Student: What is the target, and where does the binder sit?

Tutor: It is a ferredoxin from Terriglobia, possibly one domain of the protein. The site combines loops and short helical stretches, including part of the C-terminal tail.

Student: Here is the target: MSAAASRARRPTAKTGASTIHKIELDTPDGRHTIECEDSEFVWNAAARAGLRLPSICHQGRCLTCAAKLLKGEVDQAAAVSYFEADRAAGFTLLCTARPRTDLVIETHQQDAMRKHRQAEGLPAPYA

And the starting binder, our first template: GKEYEYYKNLIKKLYGDKIDIKKLEEDLKEAKKNGRKEKFYRKYYKIAKKKGIKDIDKFQEDLEFLYIFLNQ

Tutor: The binder's third and fourth helices face target R61, V80 to A85, and the tail from R114 onward. All structures and binding effects here are computed estimates that await experimental confirmation.

Student: Does the binder do better or worse with K2P and Y45N?

Tutor: Far worse, by prediction. Y45 rests on target G121, while K2 makes no lasting contact. The variant has no reliable pose, so the cause is unclear.

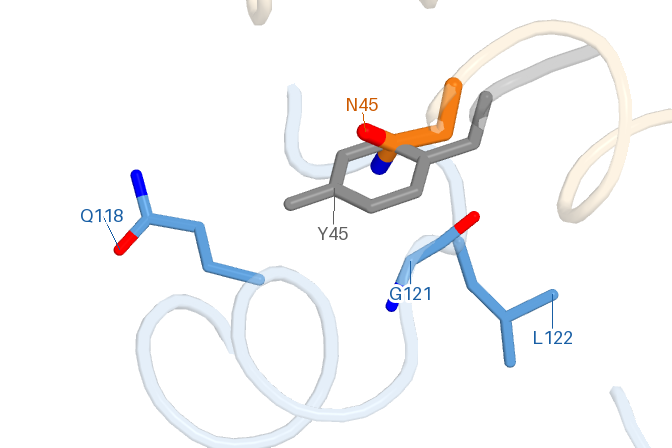
Y45N near target Q118, G121 and L122, with the old side chain gray, the new one orange and target residues blue. Only one of the repeated predictions is pictured each time, with dashes for its possible hydrogen bonds; the description keeps to bonds found in a majority of the models.

Student: Is the target held less tightly after Y45N, Q60Y and F65A?

Tutor: Yes, the prediction is weaker, with no dependable placement. Q60 hydrogen-bonds to the target's G121 backbone and touches L122 and P123, where tyrosine may fit poorly. Alanine would also remove the ring that meets target R61.

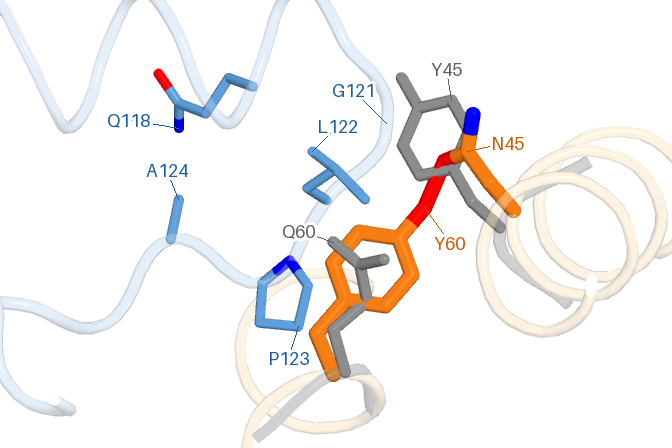
Q60Y and Y45N, overlaid on the earlier pose, near target Q118 and G121 to A124.

Student: What is the expected effect of K37I with I68M?

Tutor: A large loss, and an uncertain pose. Isoleucine cannot make K37's hydrogen bond to the target's V80 backbone, and methionine may fit target R61 and V80 less well than I68. Either could matter.

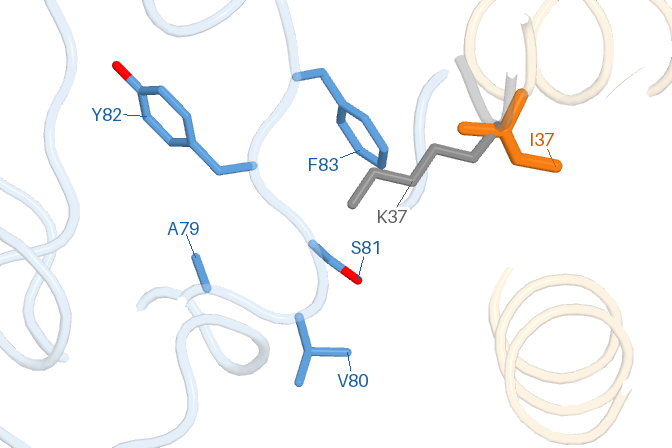
K37I beside target A79 to F83.

Student: Is K37D with Y45N better or worse?

Tutor: Better in the model, so this becomes the template. D37 gives up the V80 hydrogen bond but still touches target F83, and N45 still meets G121. That bond is evidently dispensable, though the contacts don't explain the gain.

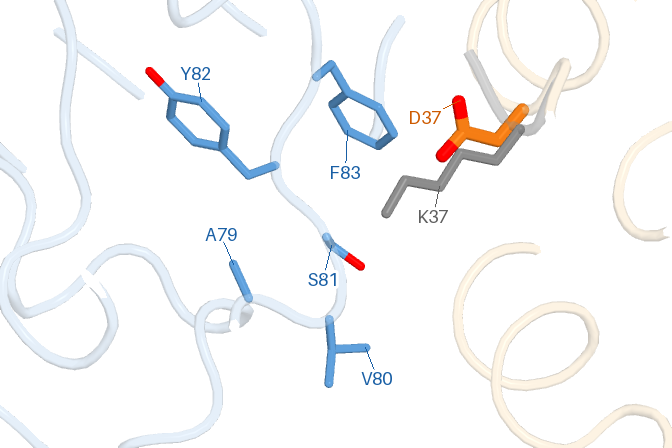
K37D beside target A79 to F83.

Student: Do E38I and D57T loosen binding?

Tutor: Yes, sharply, in a prediction with no settled pose. E38 hydrogen-bonds to the backbone of target E84 and A85, which isoleucine cannot do. Threonine also forfeits D57's salt bridge to target R114.

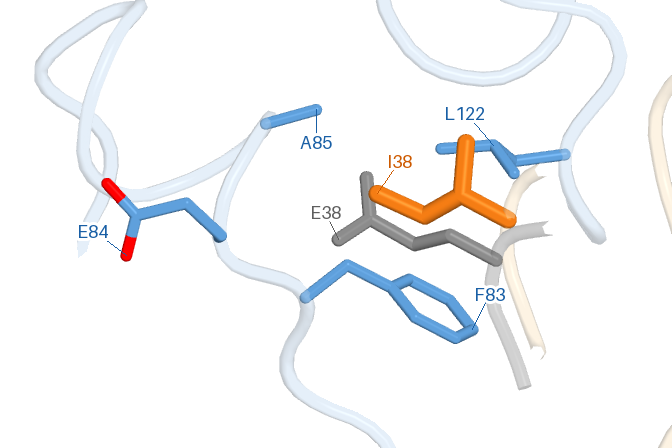
E38I near target F83, E84, A85 and L122.

Student: What should I expect from K39E and Q60Y?

Tutor: Much weaker predicted binding, and no trustworthy pose. K39 has no steady contact, whereas Q60 bonds to target G121, so suspicion falls on the bulky tyrosine.

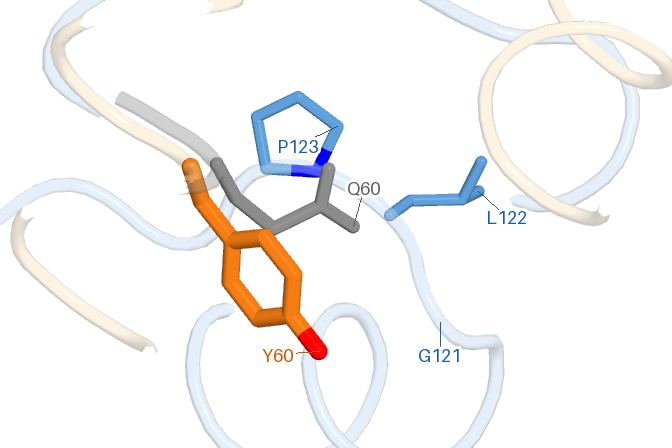
Q60Y, overlaid on the earlier pose, near target G121, L122 and P123.

Student: Do D57N and Q60N help or hurt?

Tutor: They are predicted to hurt badly. N57 keeps a hydrogen bond to target Q118 but loses the R114 salt bridge. The shorter N60 loses the G121 bond and only grazes L122 and P123. Binder E61 also loses its salt bridge to target R61.

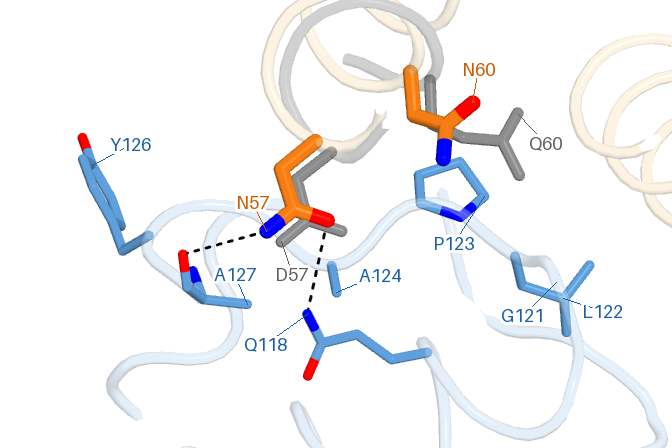
D57N and Q60N near target Q118, G121 to A124, Y126 and A127.

Student: Is binding weaker with N45H and Q60Y?

Tutor: Yes, the estimate is far weaker, without a clear pose. Both template residues contact target G121. Tyrosine at 60 has now fared poorly with different partners, which suggests a misfit, though histidine may contribute.

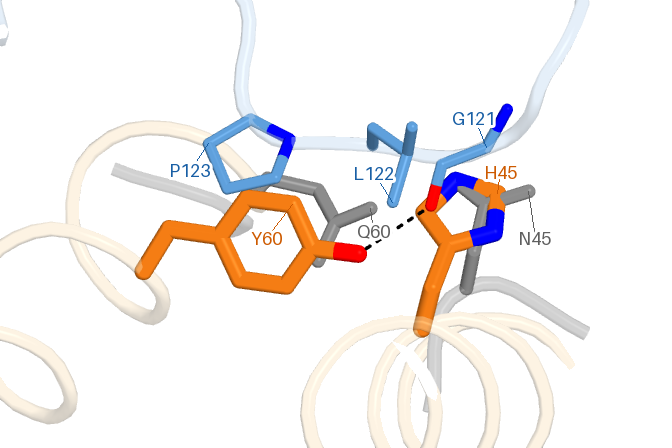
Q60Y and N45H, near target G121, L122 and P123.

Student: What is expected of E38D, E64A and F65M?

Tutor: A steep decline, with the placement unresolved. Aspartate may fall short of the target's E84 and A85 backbone. Alanine drops E64's bonds to target R61 and S81, and methionine replaces the ring against R61. Their shares can't be separated.

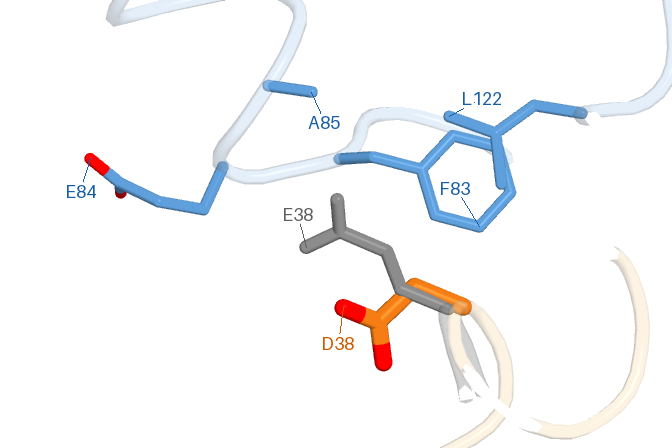
E38D near target F83, E84, A85 and L122.

Student: Is D57E with E64D better or worse?

Tutor: Far worse, as modelled, and no pose is convincing. Both keep their charge, so geometry probably matters: D57 pairs with target R114, and E64 reaches R61, S81 and P123.

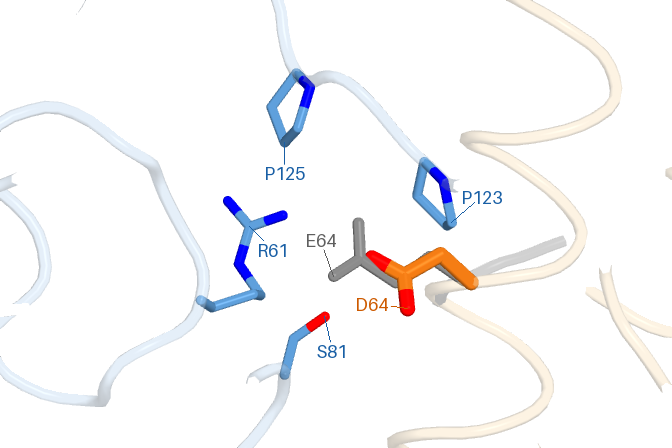
E64D near target R61, S81, P123 and P125.

Student: Do K12E and Q60M weaken the hold?

Tutor: No, it is predicted to be much tighter, and this is the new template. M60 trades the G121 hydrogen bond for packing on target L122 and P123, a greasy patch suited to a flexible, nonpolar chain. That is the likelier cause, since neither residue at 12 makes steady contact.

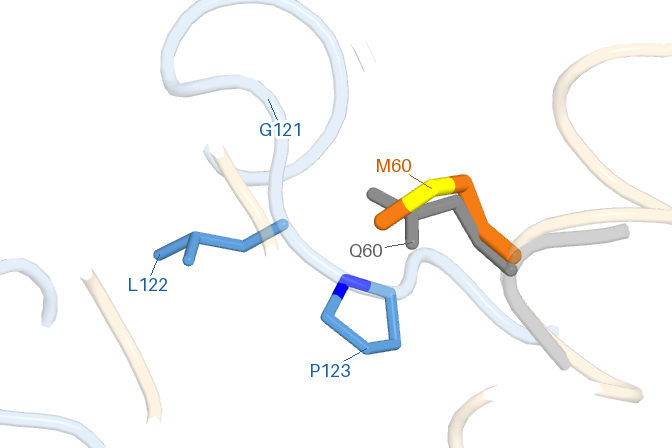
Q60M near target G121, L122 and P123.

Student: What effect should D37M and E64W have?

Tutor: A large predicted drop. M37 scarcely reaches target F83. W64 contacts R61, S81, P123 and P125 but loses the salt bridge, while binder E61 and F65 lose their contacts with R61, and I68 with V80. The big ring may displace its neighbors.

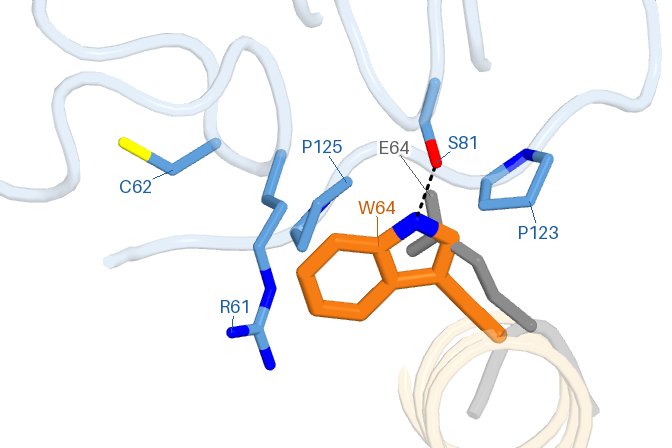
E64W near target R61, C62, S81, P123 and P125.

Student: Are D37N and M60R better or worse?

Tutor: Far worse in the calculation, with no reliable pose. Asparagine removes the charge beside target F83, and arginine brings one to L122 and P123, plausibly spoiling that nonpolar fit.

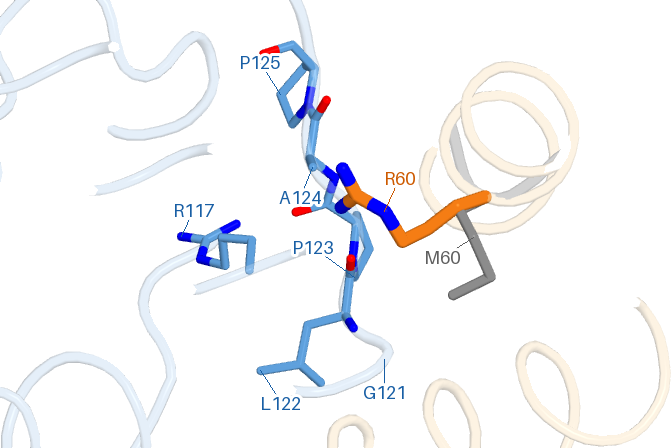
M60R, overlaid on the earlier pose, near target R117 and G121 to P125.

Student: Is binding less tight after D57K, E61V and E64Q?

Tutor: No, it is predicted to be tighter, and all three join the template. K57 leaves target Q118 for A127. V61 keeps the contact with P125, and Q64 keeps P123 and the S81 hydrogen bond while lying against R61. Both salt bridges to target R61 vanish, so packing can apparently stand in for them.

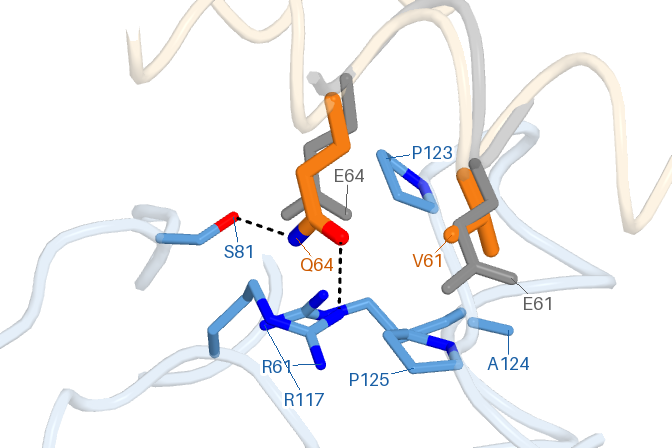
E64Q and E61V near target R61, S81, R117 and P123 to P125.

Student: What is the expected effect of K57L and F65M?

Tutor: About none, so the template stays. L57 touches target Q118 as well as A127, while M65 only brushes R61 and Q64 loses its contact there. Gains and losses may cancel.

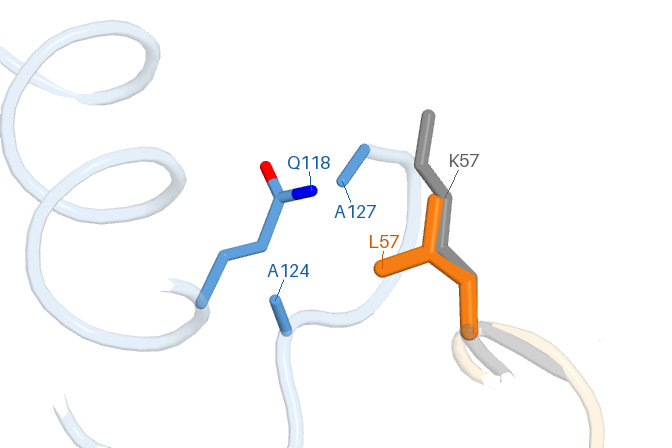
K57L near target Q118, A124 and A127.

Student: Do D37S, E38P and R42K improve or worsen things?

Tutor: The prediction worsens greatly. S37 hardly touches target F83. P38 keeps F83 but loses L122 and the bonds to E84 and A85, and proline can disturb a helix. K42 retains the salt bridge to target E120 but not the backbone bond, and Q64 slips off R61.

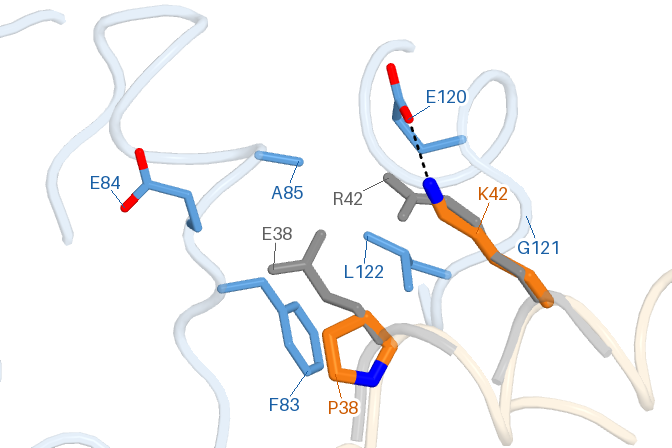
E38P and R42K near target F83 to A85 and E120 to L122.

Student: Is the target bound less tightly with Y41T and R42N?

Tutor: Yes, far less by prediction, and the pose is uncertain. Y41 spans target F83, L122 and P123, probably too much for threonine to cover. Asparagine cannot replace R42's salt bridge to E120.

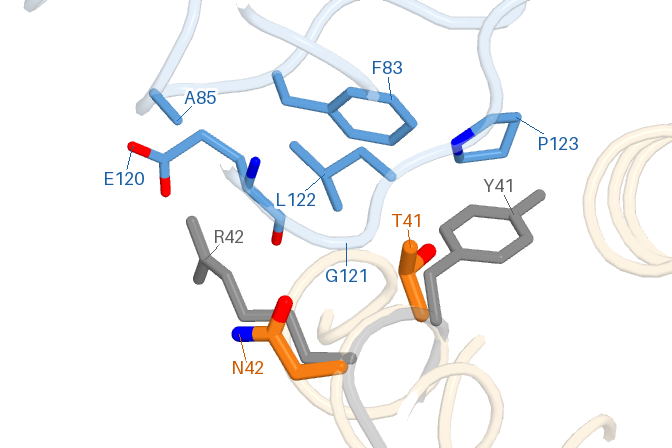
Y41T and R42N, overlaid on the earlier pose, near target F83, A85 and E120 to P123.

Student: What should Y41D and I68L do?

Tutor: They are expected to weaken binding severely, leaving no clear pose. Aspartate puts a small, charged group where the ring meets nonpolar target residues. That seems more disruptive than leucine beside target R61 and V80, though neither is tested alone.

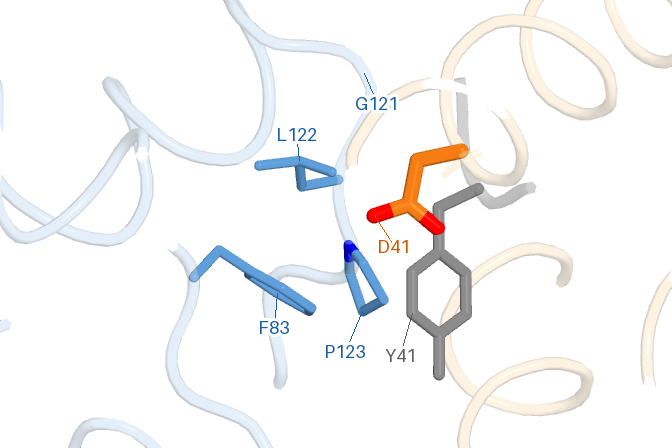
Y41D near target F83 and G121 to P123.

Student: Is R42K with Q64M better or worse?

Tutor: Neither, the estimate is about the same, and the template stays. K42 keeps the salt bridge to target E120 and touches L122. M64 exchanges R61 and the S81 bond for P125, keeping P123, while K57 gains Q118. Lysine's tolerance here suggests the earlier loss with R42K came from E38P or D37S.

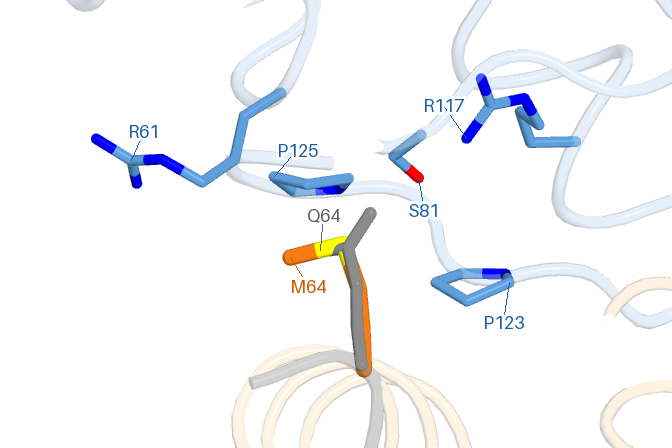
Q64M near target R61, S81, R117, P123 and P125.

Student: Which design is best overall?

Tutor: The one carrying K12E, K37D, Y45N, D57K, Q60M, E61V and E64Q. It is predicted to bind far better than the start, with a confidently modelled interface: GKEYEYYKNLIEKLYGDKIDIKKLEEDLKEAKKNGRDEKFYRKYNKIAKKKGIKDIKKFMVDLQFLYIFLNQ

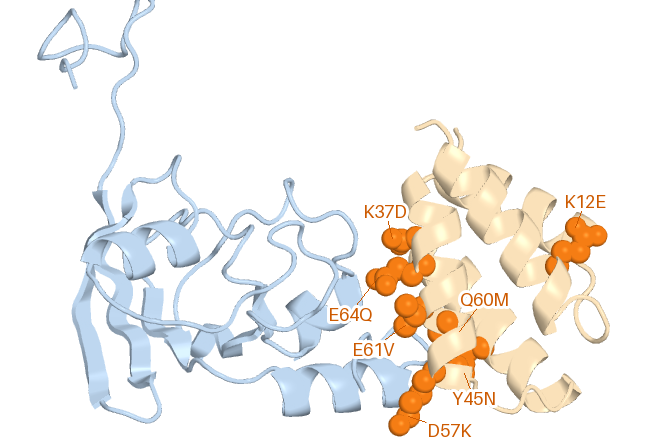
The final complex, with the target pale blue, the binder pale orange and side chains that differ from the start as orange spheres.

Student: What does this target want from a binder?

Tutor: The predictions favor covering target F83, L122 and P123 with an aromatic ring at binder position 41 and methionine at 60. They favor glutamate at 38, reaching the E84 and A85 backbone, and arginine or lysine at 42, paired with E120. Position 64 suits glutamine or methionine against P123, with V61 on P125 and F65 and I68 beside target R61. At the edges, D37 and N45 do well, and 57 accepts lysine or leucine.

They disfavor variants that shorten or replace E38, shrink Y41, put tyrosine, asparagine or arginine at 60, or make 64 very short or bulky. Since the substitutions all come in groups, these preferences for single positions remain inferences.